We began with a nanobody modelled against Ninein-like, from Amniota.

The target sequence, possibly one domain of the protein: MDEAEQDQYEARLKELFDSFDGTGTGSLGREELADLCHVLHLEEVAPALQQTLLRGNLLGRVHFDQFKEALILILSRTLSNEEPFQEPALEDAGQ

The starting nanobody: QVQLQESGGGLVQPGGSLRLSCAASGYDPLILIDNWVRQAPGEGREWVSGIILIGGNTYYADSVKGRFTIARDNVKNTLYLLMDSLKSDDTAVYYCARSSVGIRNESSYHYWGQGTQVTVSS

Predicted complex (target, then binder):
Amino acid sequence: MDEAEQDQYEARLKELFDSFDGTGTGSLGREELADLCHVLHLEEVAPALQQTLLRGNLLGRVHFDQFKEALILILSRTLSNEEPFQEPALEDAGQ
Amino acid sequence: QVQLQESGGGLVQPGGSLRLSCAASGYDPLILIDNWVRQAPGEGREWVSGIILIGGNTYYADSVKGRFTIARDNVKNTLYLLMDSLKSDDTAVYYCARSSVGIRNESSYHYWGQGTQVTVSS
């Protein structure tokens, strides 16, 4: 009895990735990757993703594991460098 | 859509430990970061810790580093916060929240739980 850990979030992200795969090869080209980034609202980080994944090769293709690792890397930079969420102290409520 | 429900809060003495849980139902591929955010009485909300939903990298506010541990059980879609060496300053309502790409702006946080109270008192 082999217990495989199932990551539901990763699996659903892969389903979305695969839905942009027009060639059925398990990979996305430059335009398909851009469309995926748009749907995921990753526009702010999409240039960094594309540079990491394609390195300027307009004919390059990206498999899900490569996309996943690049996304993790870029998010890690964001969390390491971004000032975290902090609401200001209450000022006028109930005064 | 995603719904979040925290549990595990309570009253604990300084130096004590507590484990918070946040059960999630549903999935949203726009969401990349699972977070704990807390709000002390009369204060604004303060980010505490985050974990990237894919890959599992973890991050902490300076005020909790070395004392708190964030973890996920991806099979159960459940987020945890293990809090050790608790101080009175840690008294707050703790929320789980899911954010898209960043942790800075409130607008990046798309889903929030209802919160669980943690009270650290002698």

Numbering ran sequentially along each chain, without an antibody scheme. The nanobody's CDR1 and CDR2 loops laid hydrophobic side chains across the target's helices, around Tyr9, Leu13, Leu40, Leu75 and Leu79. CDR3 and the framework held the target's loop around Phe85.

Every structure and outcome here came from a prediction model, and none from a lab measurement. Each variant mutated the best nanobody so far, which we called the reference.

## Variant 1

Ile52Leu changed a CDR2 residue resting on target Leu75, Ser76 and Leu79, and Arg104Glu reversed a CDR3 charge paired with target Glu82. The variant ranked about level, so the reference stayed. The leucine lost target Ser76, and the glutamate faced a like charge, suggesting that the salt bridge mattered little.

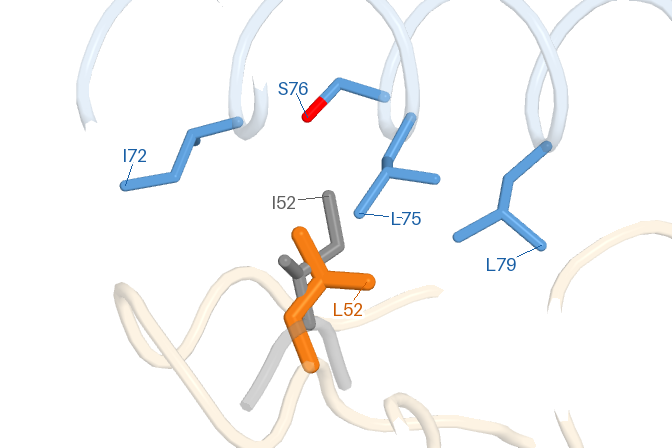
Ile52Leu beside target Leu75, Ser76 and Leu79, with the old side chain gray, the new one orange and the target blue. Dashes in these pictures mark polar contacts in a single prediction; the description keeps to bonds found in a majority of the models.

## Variant 2

Gly102Arg replaced a glycine grazing target Thr78 and Glu82, while Arg104Phe removed the bridge to Glu82. Predicted binding was essentially unchanged, and neither was kept. The new arginine paired with target Glu44, and the phenylalanine lay along target Glu82 to Phe85, perhaps an even trade.

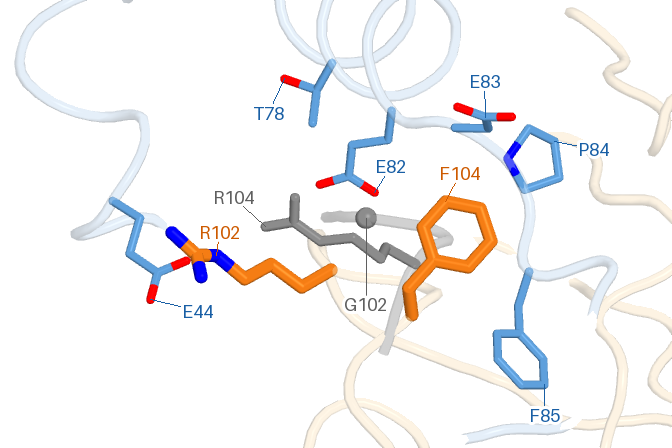
Arg104Phe and Gly102Arg with target Glu44, Thr78, Glu82 and Phe85.

## Variant 3

Tyr59Asn shortened a CDR2 residue that hydrogen-bonded to target Ser76 and leaned on Ser76 and Leu79. It ranked far higher and became the reference. The asparagine still touched target Leu79 and now bonded to its backbone, which may have suited this particular pose. The nanobody's Asn74 also gained a bond to target Glu5.

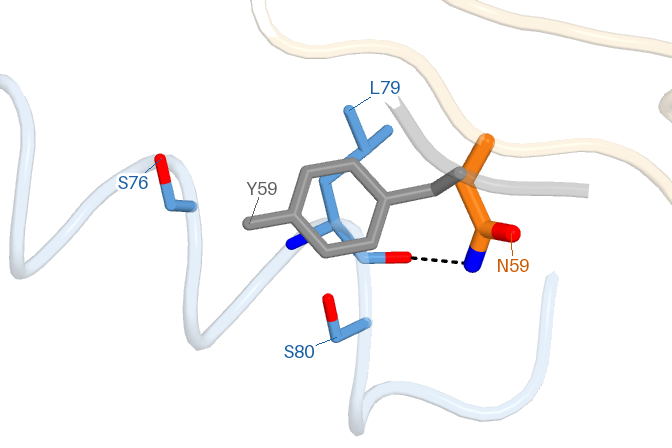
Tyr59Asn with target Ser76, Leu79 and Ser80.

## Variant 4

Next came Leu32Glu, Asn57Tyr and Arg104Asn. The leucine had touched target Leu71 and Leu75, the asparagine Ser76, and the arginine Glu44 and Glu82. By the model, this variant was far less likely to bind. The tyrosine bonded to target Ser80, but the bridge to Glu44 vanished and the glutamate found no steady partner. Putting a charge against target leucines was a plausible cost, though not isolated.

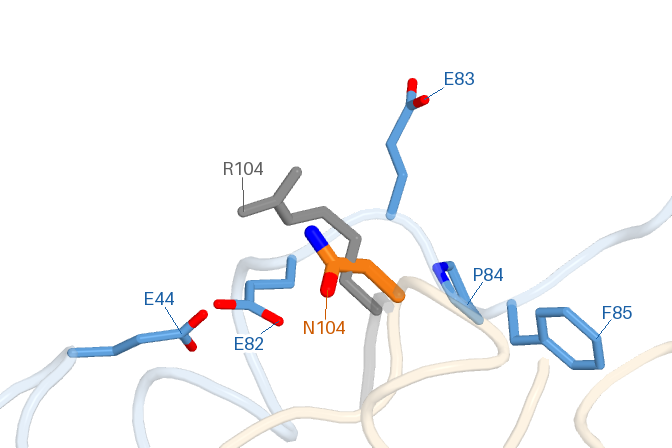
Arg104Asn with target Glu44, Glu82 and Glu83.

## Variant 5

Ile52Leu returned at the contact with target Leu75, Ser76 and Leu79, joined by Gly55Asp, where glycine skimmed target Gln6 and Ile72. The pair ranked far lower. The leucine kept its partners and the aspartate met target Ile72, while framework Arg45 lost its salt bridge to target Glu87. The local contacts did not explain so large a fall.

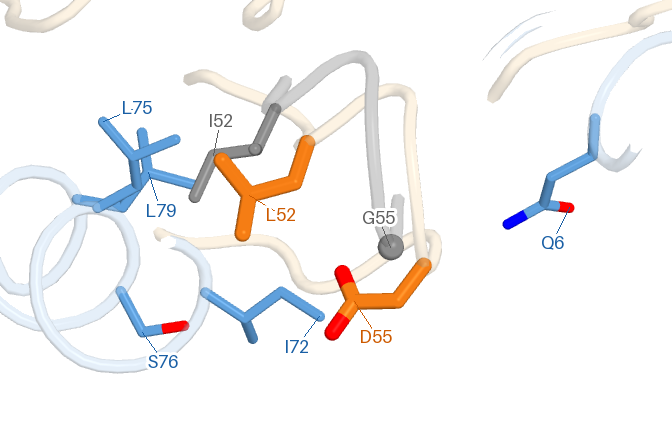
Ile52Leu and Gly55Asp with target Gln6, Ile72, Leu75 and Leu79.

## Variant 6

Ile103Leu altered a CDR3 residue lying against target Leu79 and Pro84, its backbone bonded to target Glu82 and Phe85. It was predicted to impair binding. Those bonds survived, but the Pro84 contact went, as did the nanobody's Asn74 bond to target Glu5. Moving the side chain's branch probably loosened the fit.

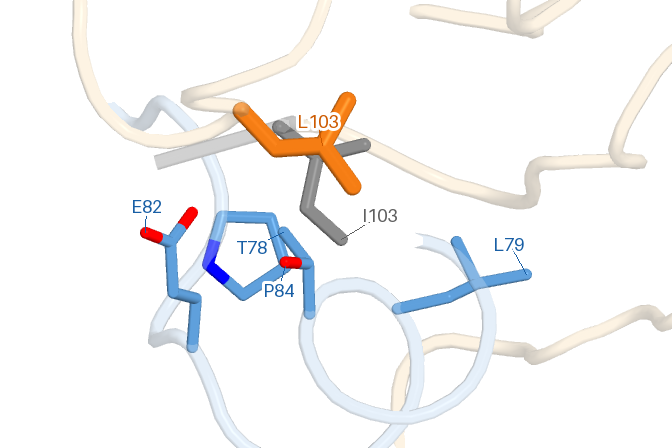
Ile103Leu with target Leu79, Glu82 and Pro84.

## Variant 7

Ile103Gly removed that same side chain from target Leu79 and Pro84, and Ile31Pro replaced a CDR1 residue that only brushed target His41. The variant ranked higher, and both mutations entered the reference.

The proline's backbone bonded to target Tyr9, and the backbones of nanobody Gly102 and Gly103 bonded to target Thr78. Framework Arg45 lost its backbone bonds to target Glu87. Proline may have steadied CDR1 while glycine let CDR3 settle against the helix, but their shares could not be separated.

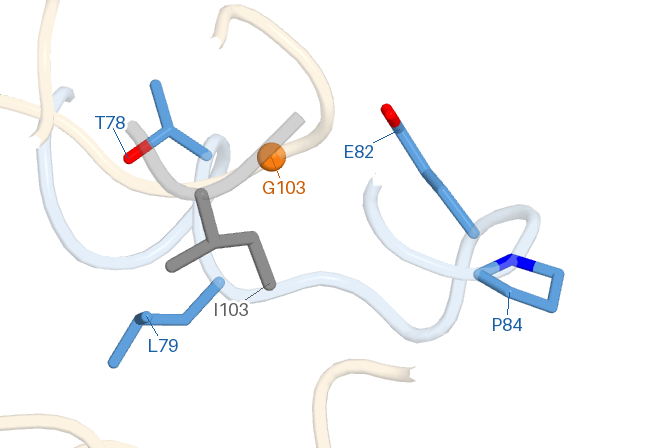
Ile103Gly with target Thr78, Leu79, Glu82 and Pro84.

## Variant 8

Gly50Asn, Val101Ile and Glu106Asp came together. The glycine had hardly reached target Leu79, the valine sat on Val45 and Leu75, and the glutamate on Phe85. The model judged binding less likely. The asparagine met target Leu79, the isoleucine traded Leu75 for Glu44, and the aspartate lost steady contact. Bonds to target Ser76, Thr78 and Leu79 disappeared, possibly through crowding.

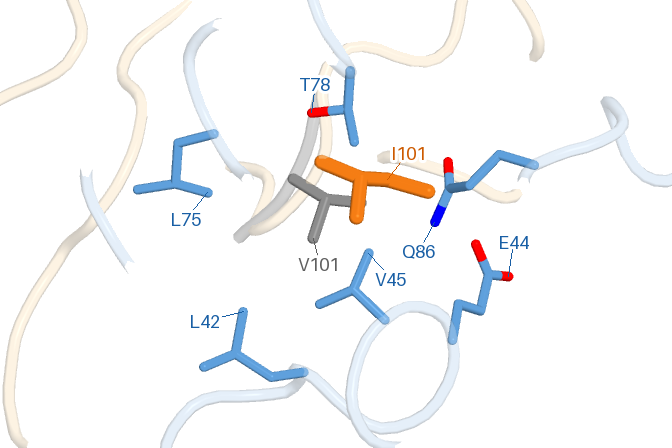
Val101Ile with target Glu44, Val45 and Leu75.

## Variant 9

Pro29Trp, Pro31Val and Gly55Tyr replaced residues whose backbones bonded to target Arg12, Tyr9 and Gln6, respectively. The variant ranked much lower. The tryptophan covered target Tyr9 and Arg12, and the tyrosine reached Glu10, Lys68 and Ile72. However, the valine had no steady partner, and nanobody Leu30 left target Tyr9, Arg12 and Leu13, suggesting that CDR1 had been unseated.

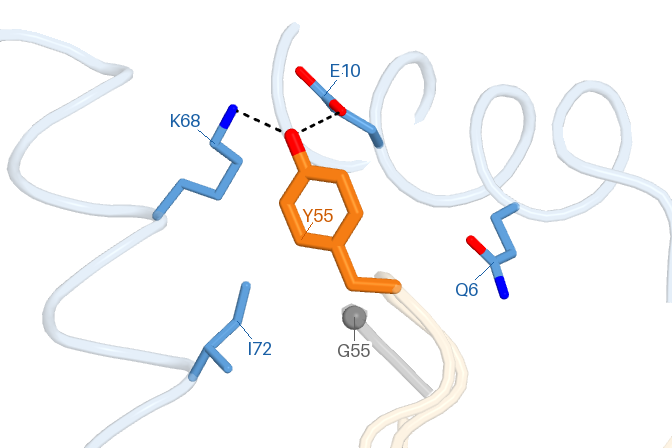
Gly55Tyr with target Gln6, Glu10, Lys68 and Ile72.

## Variant 10

Leu53Gln, Ile54Asp and Gly56Arg made CDR2 more polar. The leucine had touched target Tyr9, the isoleucine nestled among Tyr9, Glu10, Leu13, Lys68 and Ile72, and the glycine grazed Met1 and Gln6. The set was predicted to impair binding severely.

The pose shifted. The glutamine kept target Tyr9 and the arginine bonded to Gln6, but the aspartate retained only Ile72. A charge probably suited that largely hydrophobic pocket poorly, though it was not tested alone.

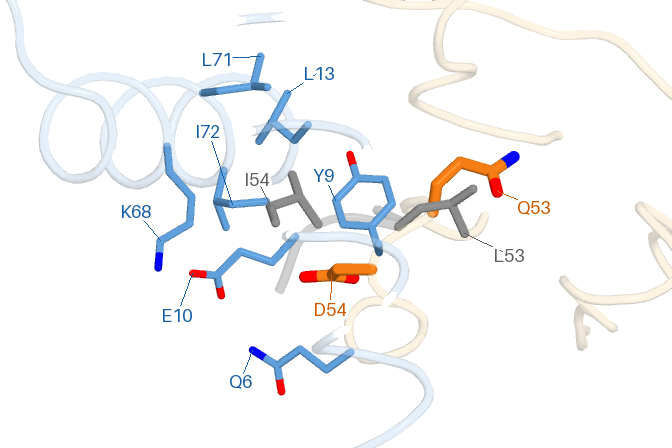
Ile54Asp and Leu53Gln with target Tyr9, Leu13, Lys68 and Ile72.

## Variant 11

Arg104Lys exchanged an arginine that by now bridged to target Glu82 and Glu83. The ranking hardly moved, and the reference stood. The lysine touched target Glu83 without either salt bridge, again suggesting that these pairings were dispensable.

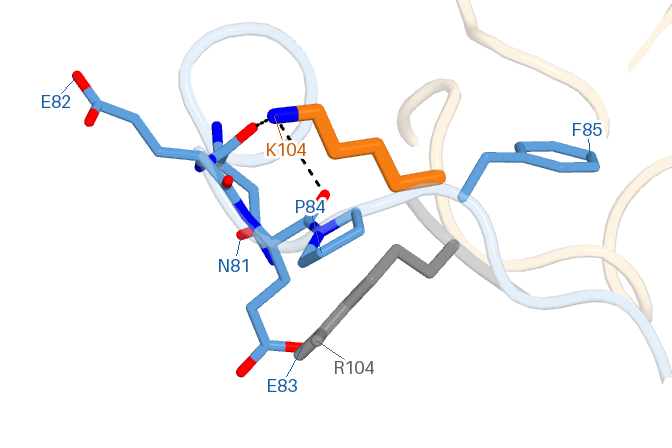
Arg104Lys with target Asn81, Glu82 and Glu83.

## Variant 12

Pro31Tyr replaced the proline bonded to target Tyr9, and Ile54Tyr the isoleucine in the pocket by target Leu13 and Lys68. Binding became far less likely, by the model. Nanobody Tyr31 bonded to target His41 instead, while nanobody Tyr54 lost target Leu13 and Lys68. Either ring may have been too bulky for its place.

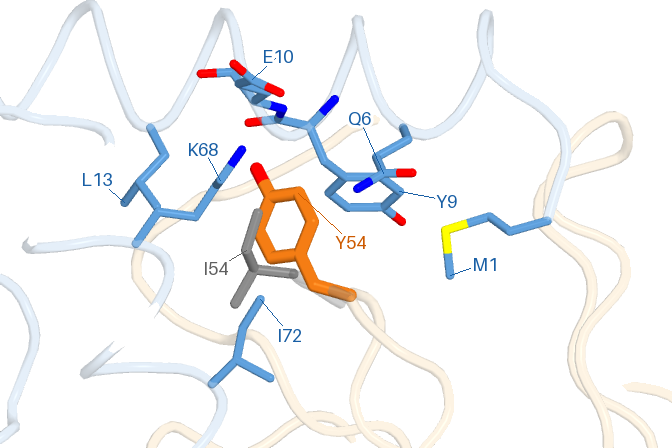
Ile54Tyr with target Tyr9, Glu10, Leu13 and Ile72.

## Variant 13

Pro29Gln, Gly55Lys and Asn105His changed residues hydrogen-bonded to target Arg12, Gln6 and Glu44, respectively. This variant ranked lower. The glutamine and lysine kept their backbone bonds and added target Leu16 and Ile72, but the histidine left Glu44. Nanobody Gly103 also lost its bond to target Thr78, so a looser CDR3 may have contributed.

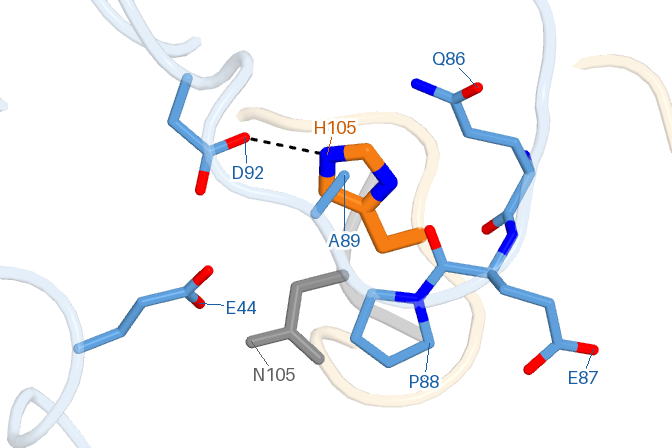
Asn105His with target Glu44, Gln86 and Glu87.

## Variant 14

Leu53Met altered a contact with target Tyr9, and Gly102Asp replaced a glycine whose backbone bonded to target Thr78. Together they ranked far below the reference. The methionine kept target Tyr9 and gained a backbone bond to Gln6. The aspartate touched target Thr78, but the backbone bonds from nanobody positions 102 and 103 were gone, hinting that this turn favored glycine.

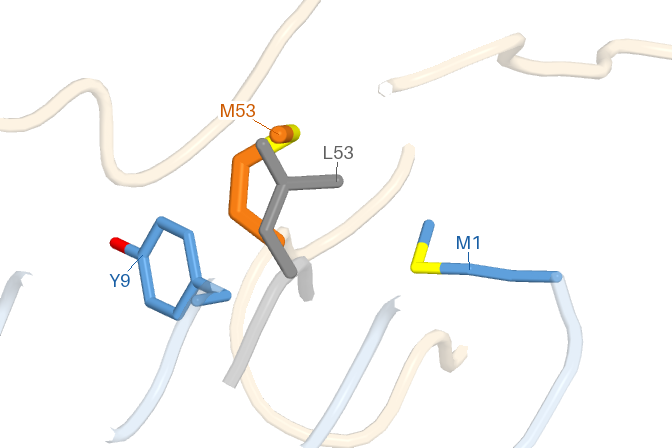
Leu53Met with target Met1 and Tyr9.

## Variant 15

In CDR1, Leu32Tyr enlarged a residue on target Leu40 and Leu42, and Ile33Gly stripped one from target Leu79. They were predicted to impair binding greatly. The tyrosine kept its partners, added target Leu75 and bonded to the Leu40 backbone. The glycine made no steady contact, and nanobody Ile54 lost target Glu10 and Leu13. The lost packing apparently outweighed the gains.

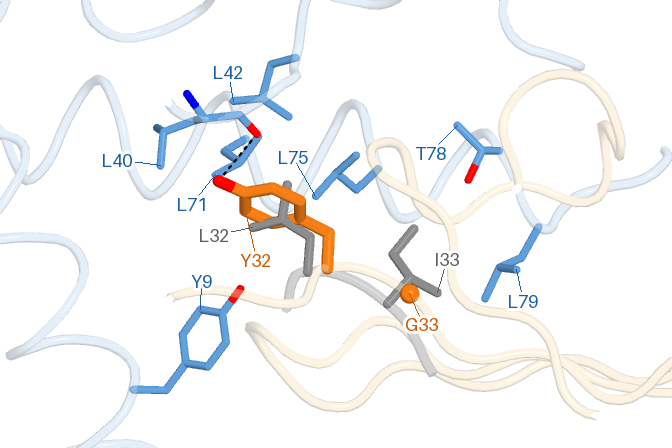
Leu32Tyr and Ile33Gly with target Leu40, Leu42, Leu75 and Leu79.

## Variant 16

Gly50Glu added a side chain where glycine had scarcely touched target Leu79. It ranked far lower. The glutamate pressed on that leucine, while nanobody Asn57 and Asn59 lost their bonds to target Ser76 and Leu79. The same bonds had gone in the variant carrying Gly50Asn, suggesting limited room here, with charge perhaps an added burden.

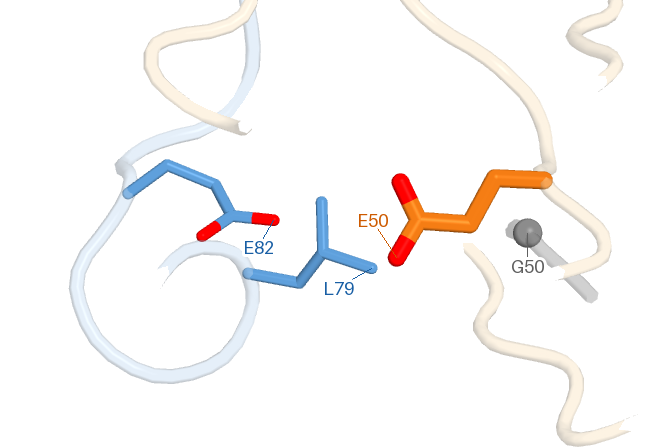
Gly50Glu with target Leu79 and Glu82.

## Variant 17

Leu53Ile, Asn59Leu and Gly103Ala changed, in order, a contact with target Tyr9 and bonds to the backbones of target Leu79 and Thr78. The model found this variant less likely to bind. The isoleucine kept target Tyr9, the leucine lay on Leu79 and Ser80 without a hydrogen bond, and the alanine merely brushed Phe85. With nanobody Val101 also leaving target Leu75, the fit along that helix probably suffered.

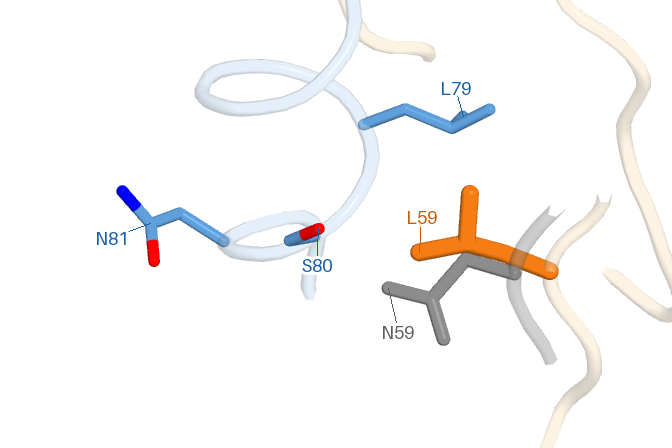
Asn59Leu with target Leu79, Ser80 and Asn81.

## Variant 18

Asn57Val removed an amide bonded to target Ser76. Predicted binding stayed about the same, and the mutation was not kept. The valine only skimmed target Ile72, Ser76 and Leu79, so that hydrogen bond seemed to contribute little.

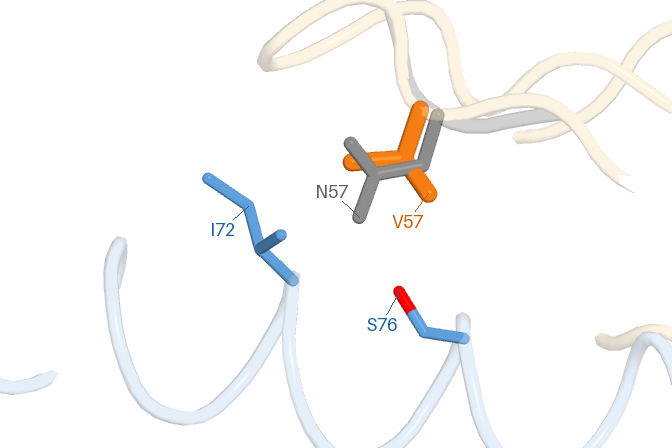
Asn57Val with target Ile72 and Ser76.

## Variant 19

Pro29Leu, Gly55Asp and Asn59Tyr replaced residues hydrogen-bonded to target Arg12, Gln6 and Leu79, respectively. The combination was predicted to improve binding and became the reference.

The leucine and aspartate kept their backbone bonds, the former adding target Leu16 and Val39 and the latter Ile72. The tyrosine rested on target Ser76 and Leu79 without a hydrogen bond. Broader hydrophobic packing by CDR1 was a plausible reason, but no mutation was isolated. Gly55Asp had earlier belonged to a much poorer variant, and Asn59Tyr reversed a large gain, so their effects probably depended on the surrounding sequence.

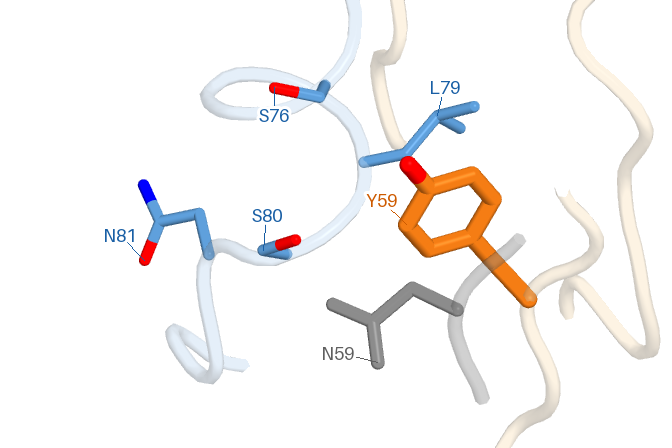
Asn59Tyr with target Ser76, Leu79, Ser80 and Asn81.

## The design and its interface

Variant 19 was the best overall, ranking far above the start with a confidently predicted interface. It differed from the start by Pro29Leu, Ile31Pro, Gly55Asp and Ile103Gly.

Its sequence: QVQLQESGGGLVQPGGSLRLSCAASGYDLLPLIDNWVRQAPGEGREWVSGIILIDGNTYYADSVKGRFTIARDNVKNTLYLLMDSLKSDDTAVYYCARSSVGGRNESSYHYWGQGTQVTVSS

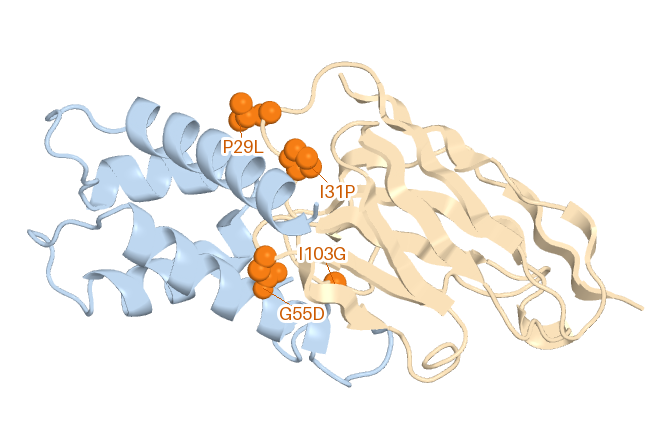
The whole final complex, with the target pale blue, the nanobody pale orange and side chains that differ from the start as orange spheres.

So what did this target want? The predictions favored aliphatic side chains spread over its helices. In CDR1, Leu29, Leu30 and Leu32 covered the target patch around Leu13, Leu16, Val39, Leu40 and Leu42. Nanobody Ile54 filled the pocket between target Tyr9, Leu13 and Ile72, while nanobody Ile33, Ile52 and Val101 gathered around target Leu75.

They also favored residues that shaped the nanobody's loops or left room: proline at 31 and glycine at 50, 102 and 103, although much of that evidence came from combined mutations. Nanobody positions 57 and 104 tolerated some substitutions, and 55 and 59 appeared to depend on context.

The predictions argued against acidic residues at nanobody positions 32, 50, 54 and 102, against tyrosines at 31, 32 and 54, and against stripping the side chain from 33. Of these, only glutamate at 50 was tested alone. Overall, they favored keeping the hydrophobic core seated over adding polar contacts around it.